Scientist: This site on a methyltransferase mixes exposed hydrophobic side chains with charged and polar ones. How can a nanobody cover the oily parts without stranding polar groups away from water?

The target is: MGIFKKHLSPQGRVMLDVNTINAYNAREEASIYERRQLNGFWSPDDYFGFVNTFKYDNEKVVLDKYTIIEEHRTRVIYNWFQHFDPASLSREVESNGFVIEEKYGDVAGGAYRSDANEMAVVLRLM

The starting nanobody is: QVQLVETGGGLVQPGGSLRLSCTASGFFLYEYFATWYRQAPGKQRELVAVIDHGGYKTNYTDSVRGRFTISRDNTKNMVYLQMNSLKPEDTAVYYCNVPGGNSWGQGTQVTVSS

Predicted starting complex, target first:
């Protein structure tokens, strides 16, 4: 959020797409592990790959935690996904000095739907 | 409802090319790694290619490395498989999915023969 403000003229507009609460609701918690998970995606050497998916319902955040165990090292990679509805997105952008000017269902300008997996918004400076 | 729909298969001569497409609906594909699998008659389904969330890292099974390219367009909720220099052993039904996904589409048939 702050980096857009730094590069934006006072009259400028920013289009931003975000994941929605509907996308959050479609995610499932899971634990999966496999020798050479994804057929060597993580390493050319032998390894065990774990993925644990966690949902944080109060925050509407999903974490995919990858643990890659090789002979001489263990790596952990975290992929965090934040989800919004229009109200929570408005609060987030306003705390960063923006206001939502327009709302769409995607970056192509489709109509917003409450059951969509993404939404696109046009922001302007406050 | 969650769906993955594969298209772009067909009959092609050895050495030819095809581009497969996978369209996701009911979920946001961006939040997942994407995969292509294939299943030849009488064989088990095998992983062919994988791509991470942003499309920065890919990997392939050895038999297709250098000939196939996985890519994604997250704004369209789509994943692609460009298949070049096709061989008869590439004949299979091709499926897209996400890691750990148990919702398989119908697949798209690729047949490589003279």
């Amino acid at each position: 959020m702050g980096i857009f403000k730094k590069h934006l003229s006072p009259q400028g507009r920013v289009m931003l797409d975000v994941n929605t609460i509907n996308a959050y609701n479609a995610r499932e918690e899971a634990s999966i592990y496999e020798r050479r998970q994804l057929n060597g995606f993580w390493s050319p050497d032998d390894y065990f790959g774990f993925v644990n998916t966690f949902k944080y319902d109060n925050e509407k955040v999903v974490l995919d935690k990858y643990t890659i165990i090789e002979e001489h090292r263990t790596r952990v990679i975290y992929n965090w996904f934040q989800h919004f509805d229009p109200a929570s997105l408005s609060r987030e952008v306003e705390s960063n000095g923006f206001v939502i000017e327009e709302k769409y269902g995607d970056v192509a300008g489709g109509a917003y739907r409450s059951d969509a997996n993404e939404m696109a918004v046009v922001l302007r400076l406050m | 409802q969650v769906q993955l729909v594969e298209t772009g298969g067909g009959l092609v001569q050895p050495g030819g090319s095809l581009r497969l497409s996978c369209t996701a609906s009911g979920f946001f594909l961006y939040e997942y790694f994407a995969t292509w699998y294939r299943q030849a008659p009488g064989k088990q389904r095998e992983l062919v290619a994988v791509i991470d969330h942003g499309g920065y890292k890919t990997n392939y099974t050895d038999s297709v490395r250098g000939r196939f390219t996985i890519s994604r367009d997250n704004t369209k909720n789509m994943v692609y498989l460009q298949m070049n220099s096709l061989k008869p052993e590439d004949t299979a039904v091709y499926y897209c999915n996400v890691p750990g996904g148990n919702s398989w589409g119908q697949g798209t048939q690729v047949t490589v023969s003279s």

Colleague: Every structure and binding effect we discuss is a computational prediction, not a measurement. Numbering runs sequentially along each chain, without an antibody scheme.

Scientist: The first trial makes Tyr30Phe in CDR1 and Pro99Tyr in CDR3. Tyr30 rests on target Phe81, and Pro99 on target Leu38. Would that be a step backward?

Colleague: No, a predicted step forward, and both changes enter the parent sequence. Phe30 keeps its partner, while Tyr99 reaches target Ile32, Leu38 and Val51 and hydrogen-bonds to Glu34 and Gln37. A ring with a hydroxyl plausibly suits this mixed patch, though neither change is tested alone.

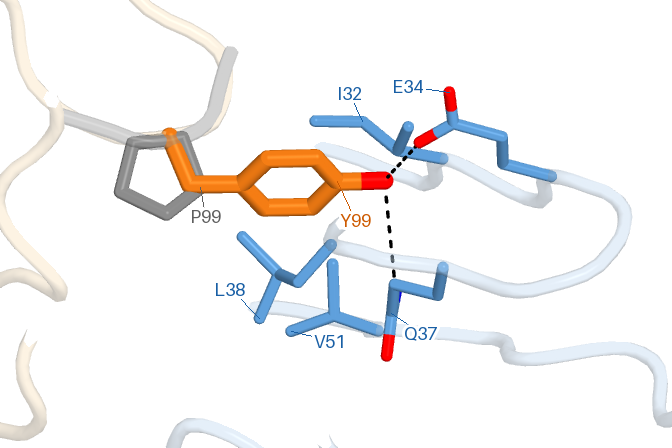
Pro99Tyr, old side chain gray and new orange, with target Ile32, Glu34, Gln37, Leu38 and Val51 in blue. Dashes in these pictures mark polar contacts in a single prediction; the text counts only contacts that most of the models share.

Scientist: Phe30Ala removes the ring against target Phe81, and Gly101Arg replaces a CDR3 residue with no steady contact. How does binding shift, if at all?

Colleague: Upward, in the prediction, so both carry forward. Ala30 only grazes target Phe81, and Arg101 target Ala26. Binder Phe27 and His53 lose hydrogen bonds, so the contacts don't explain the gain.

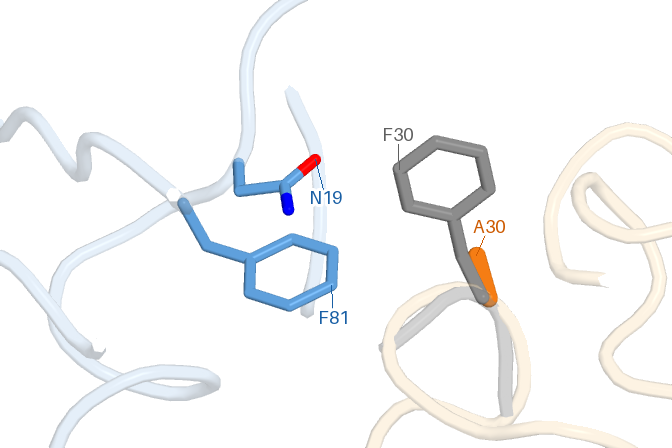
Phe30Ala beside target Asn19 and Phe81.

Scientist: In CDR1, Phe27 brushes target Ala26 and Asn117, while Phe28 lies against target Asn19, Ala23, Asn117 and Glu118. Should I expect Phe27Tyr with Phe28His to leave binding intact?

Colleague: Expect it to worsen, so the parent sequence stays. His28 keeps those neighbours and hydrogen-bonds to target Asn19, and Tyr27 makes a backbone hydrogen bond to target Asn117. Perhaps these bonds cannot replace a larger, oilier ring.

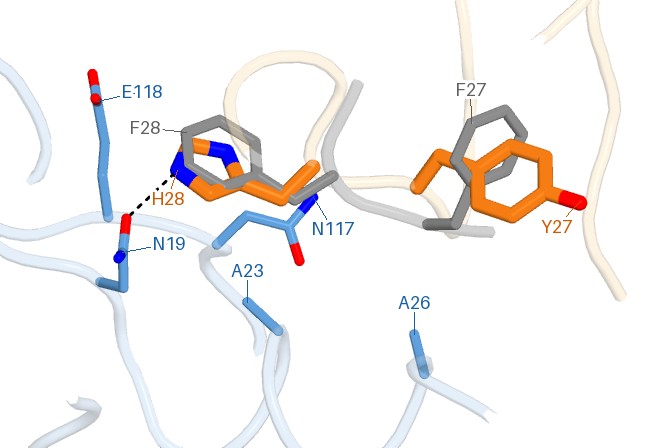
Phe28His and Phe27Tyr near target Asn19, Ala23, Asn117 and Glu118.

Scientist: Val50 in CDR2 contacts target Leu38 and Phe41, and binder Tyr99 spans its mixed patch. Would Val50Ile with Tyr99Val be a setback?

Colleague: Yes, predicted binding worsens greatly. Ile50 keeps both partners, but Val99 reaches only target Leu38. Losing tyrosine's reach and hydrogen bonds is the likelier cause.

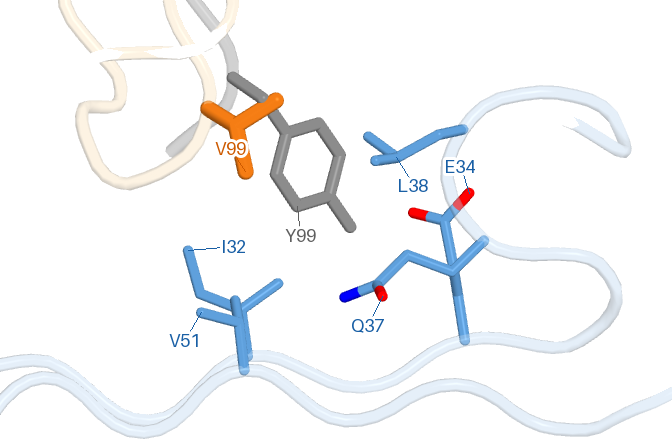
Tyr99Val with target Glu34, Gln37, Leu38 and Val51.

Scientist: Phe28Pro replaces the ring by target Asn19 and Glu118, and Gly100His a CDR3 glycine skimming target Ile32. Which way does binding move?

Colleague: Downward, as modelled. His100 settles against target Ile32 and Val51, but Pro28 retains only target Ala23 and Asn117. The lost coverage may outweigh the added contact.

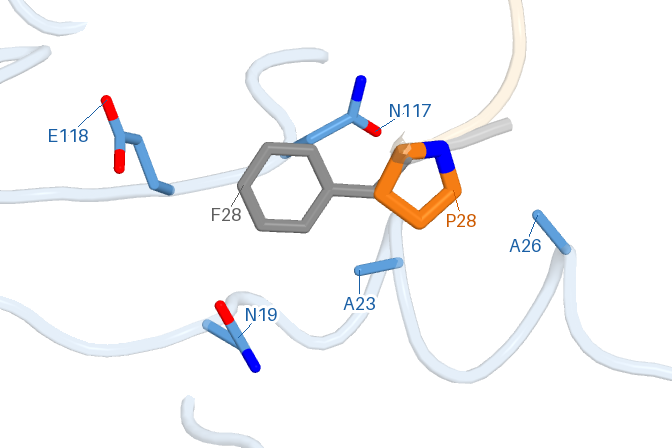
Phe28Pro with target Asn19, Ala23, Asn117 and Glu118.

Scientist: Thr58 in CDR2 hardly meets target Phe41, and Gly100 hardly meets target Ile32. Do Thr58Glu and Gly100Leu preserve binding or alter it?

Colleague: They alter predicted binding for the worse. Leu100 reaches target Val51, but binder Phe33 loses target Tyr66, and binder Val50 loses target Leu38. The added bulk may displace neighbouring contacts.

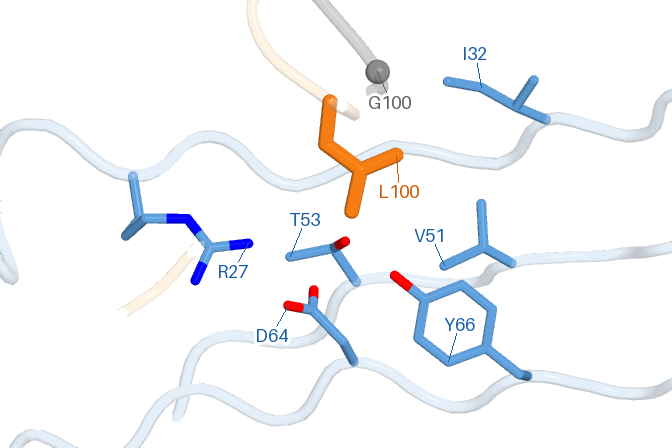
Gly100Leu among target Ile32, Val51 and Tyr66.

Scientist: Gly26 in CDR1 grazes target Ala26, and Val50 sits on target Leu38 and Phe41. Would Gly26Glu with Val50Ala lose ground?

Colleague: Yes, computed binding weakens. Glu26 stays peripheral and Ala50 keeps both partners, but binder Phe33 loses target Leu38, and binder Asn59 switches backbone partners from target Gly40 to Leu38. Alanine may support this cluster less well.

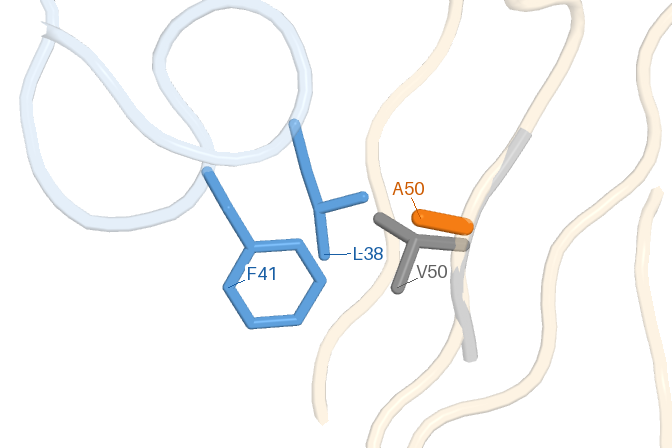
Val50Ala beside target Leu38 and Phe41.

Scientist: Phe27Tyr returns with Phe28Lys, changing both rings near target Asn117. Can you tell me how binding shifts?

Colleague: The prediction shifts downward. Tyr27 makes its backbone bond again, and Lys28 forms a salt bridge with target Glu118 but leaves Ala23 and Asn117. Binder Tyr32 also loses its hydrogen bond to target Arg27. Charge pairing seems a poor substitute for the ring's packing.

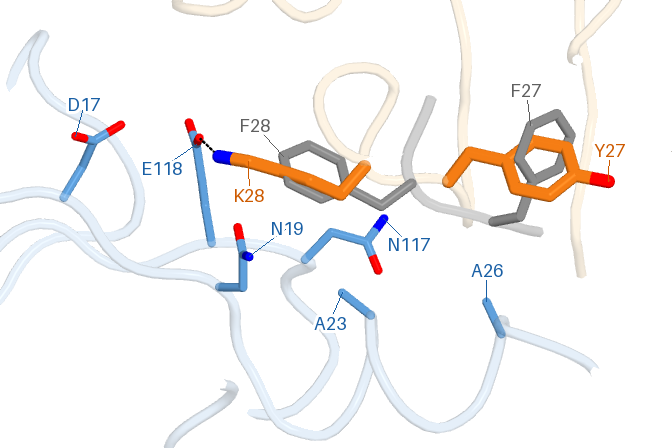
Phe28Lys and Phe27Tyr near target Asn19, Asn117 and Glu118.

Scientist: Phe27 lightly touches target Ala26 and Asn117, and Tyr32 in CDR1 both leans on and hydrogen-bonds to target Arg27. Should Phe27Ile with Tyr32Phe leave binding intact?

Colleague: Roughly intact, by prediction, and the parent sequence stays. Ile27 remains marginal, while Phe32 lies against target Arg27 without the hydrogen bond, suggesting that this hydroxyl contributes little.

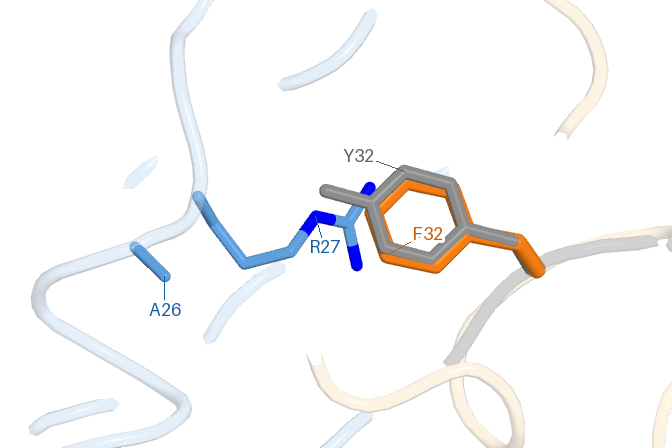
Tyr32Phe beside target Ala26 and Arg27.

Scientist: His53 in CDR2 rests on target Phe81, and Gly100 still skims target Ile32. Would His53Pro with Gly100Pro be a step backward?

Colleague: No, modelled binding improves, and both join the parent sequence. Pro100 meets target Val51, while Pro53 just brushes target Asn79. Binder Val50 loses target Leu38, and binder Asn59 its bond to target Asn39. Proline may help by stiffening the loops, since contacts alone don't explain this.

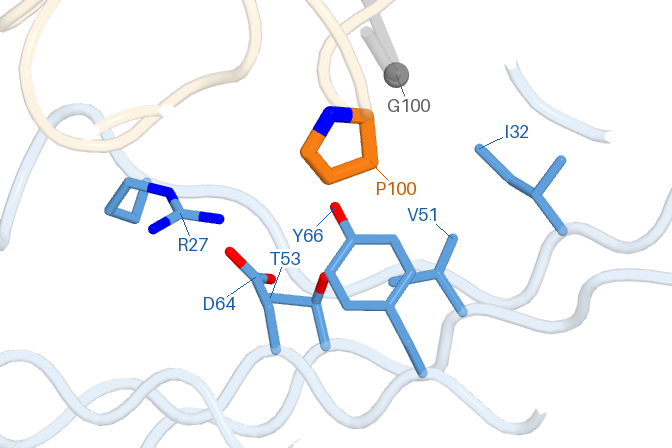
Gly100Pro among target Ile32, Val51 and Tyr66.

Scientist: Tyr99 now contacts target Gln37, Leu38, Val51 and Tyr66, hydrogen-bonding to Gln37, and binder Phe28 has its original neighbours. How does binding respond to Phe28Ile with Tyr99Ala?

Colleague: It is predicted to fall sharply. Ile28 keeps only target Asn19 and Glu118, and Ala99 scarcely reaches target Leu38 and Tyr66. Removing both rings probably uncovers two patches at once.

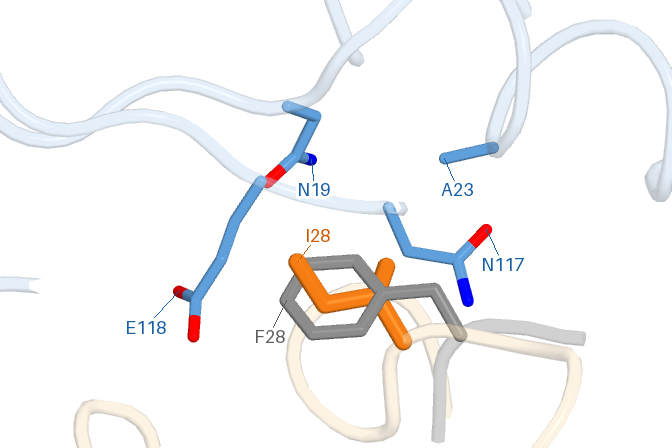
Phe28Ile with target Asn19, Ala23, Asn117 and Glu118.

Scientist: Glu31 in CDR1 forms a salt bridge with target Arg27 and hydrogen-bonds to target Asn19 and His83. Val50 touches target Phe41. Should I expect Glu31Trp with Val50Phe to affect binding?

Colleague: Yes, expect it to be far worse. The variant cannot be placed reliably on the target, so its contacts are unknown. Lost polar pairing, crowding by the new rings, or both could be responsible.

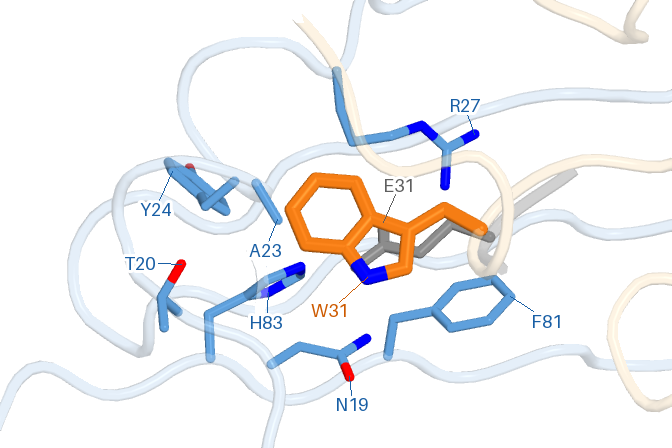
Glu31Trp, laid onto the earlier design's pose, with target Asn19, Arg27, Phe81 and His83.

Scientist: Asp52 in CDR2 lies against target Phe41, and Phe28 covers target Asn19, Ala23, Asn117 and Glu118. Would Phe28Ile with Asp52Ala set the binder back?

Colleague: Yes, predicted binding worsens. Ala52 keeps its partner, but Ile28 holds only target Asn117, and binder Arg101 loses a salt bridge that the parent sequence now makes with target Glu28. A branched side chain may cover this surface less well than a flat ring.

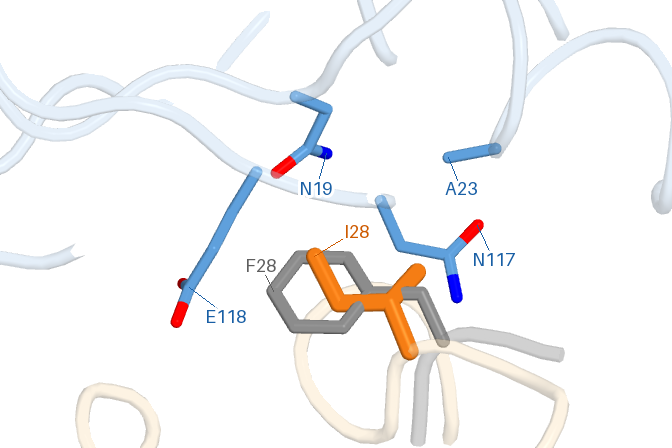
Phe28Ile near target Asn19, Ala23, Asn117 and Glu118.

Scientist: Ala30 grazes target Phe81, and Tyr99 hydrogen-bonds to target Gln37. Does binding shift with Ala30Phe and Tyr99Leu?

Colleague: It shifts downward, as computed. Phe30 merely brushes target Asn19. Leu99 contacts target Ile32, Gln37, Leu38 and Val51 but makes no hydrogen bond, so hydrophobic contact may replace only part of tyrosine's contribution.

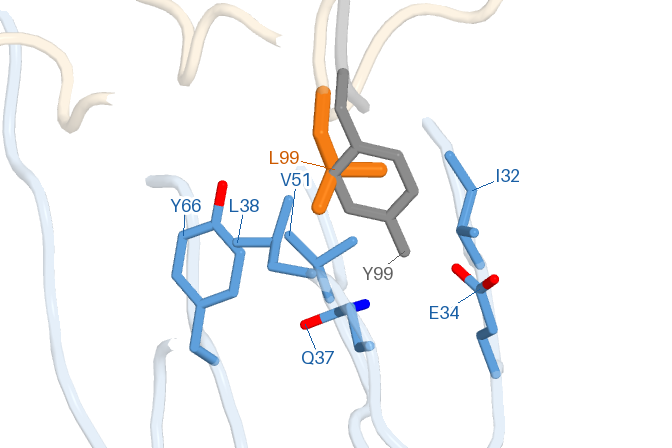
Tyr99Leu with target Ile32, Gln37, Leu38 and Val51.

Scientist: Gly26Tyr replaces the glycine near target Ala26, and Glu31Ser the partner of target Asn19, Arg27 and His83. Is binding left intact?

Colleague: No, it is predicted to become much weaker. Tyr26 gains a backbone hydrogen bond to target Asn117. Ser31 keeps target Asn19 and Phe81 but loses Arg27 and His83, and binder Phe28 and Tyr32 shed contacts too. Serine probably lacks the necessary length and charge.

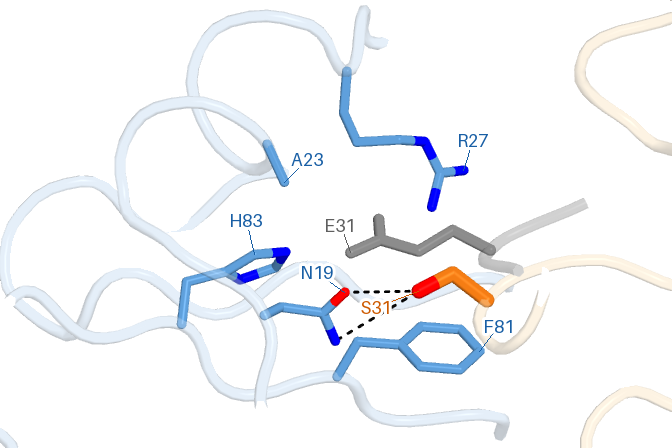
Glu31Ser with target Asn19, Arg27, Phe81 and His83.

Scientist: With Val50 on target Phe41 and Tyr99 bonded to target Gln37, would Val50Ala plus Tyr99Trp be a step backward?

Colleague: Yes, a large one in the prediction. Both keep their neighbours, but Trp99 lacks the hydrogen bond. Binder Pro100 loses target Val51, and binder Arg101 its salt bridge. The larger ring may distort CDR3, though Val50Ala could share the blame.

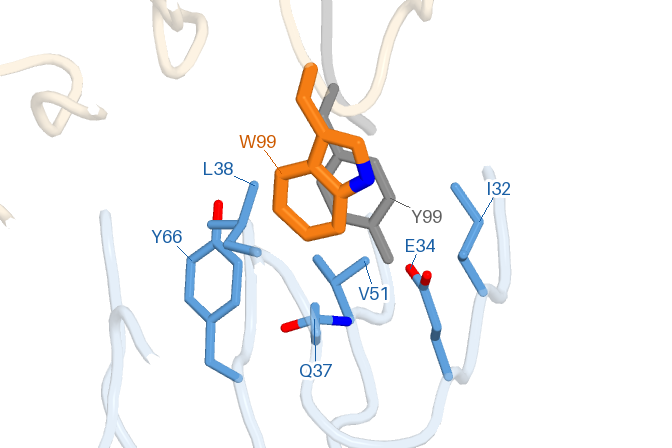
Tyr99Trp with target Gln37, Leu38, Val51 and Tyr66.

Scientist: Which design comes out best overall?

Colleague: The one carrying Tyr30Ala, His53Pro, Pro99Tyr, Gly100Pro and Gly101Arg. It is predicted to bind far better than the start, with a confidently modelled interface.

Its sequence is: QVQLVETGGGLVQPGGSLRLSCTASGFFLAEYFATWYRQAPGKQRELVAVIDPGGYKTNYTDSVRGRFTISRDNTKNMVYLQMNSLKPEDTAVYYCNVYPRNSWGQGTQVTVSS

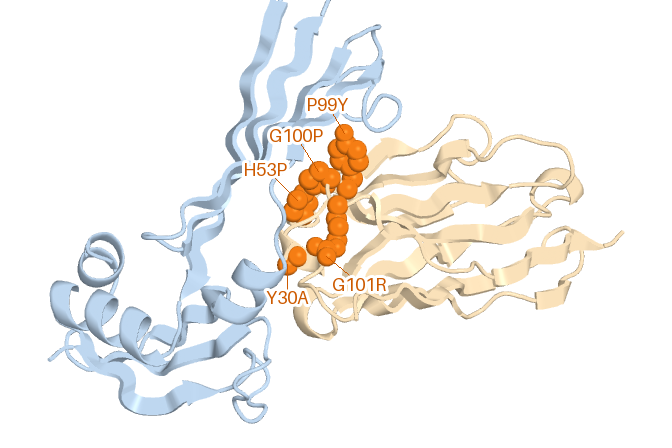
The whole final complex, target pale blue and binder pale orange, with side chains that differ from the start as orange spheres.

Scientist: So what does this target want from a binder?

Colleague: The changes come in pairs, so individual roles are inferred. The predictions favor Phe28 as a hydrophobic ring across target Asn19, Ala23, Asn117 and Glu118, and Glu31 as a long acidic partner for target Arg27, Asn19 and His83. They also favor Tyr99, which covers target Leu38, Val51 and Tyr66 while hydrogen-bonding to Gln37.

Binder Phe33, Val50, Asp52, Lys57 and Asn59 surround target Phe41. The favored design also has a small residue at binder position 30, prolines at 53 and 100, and Arg101 paired with target Glu28. Binder Ile27 and Phe32 appear tolerated.

The predictions argue against replacing binder Phe28, Glu31 or Tyr99, resizing Val50, or putting histidine or leucine at 100. An extra hydrogen bond or salt bridge seems a poor trade when it costs a well-fitted ring.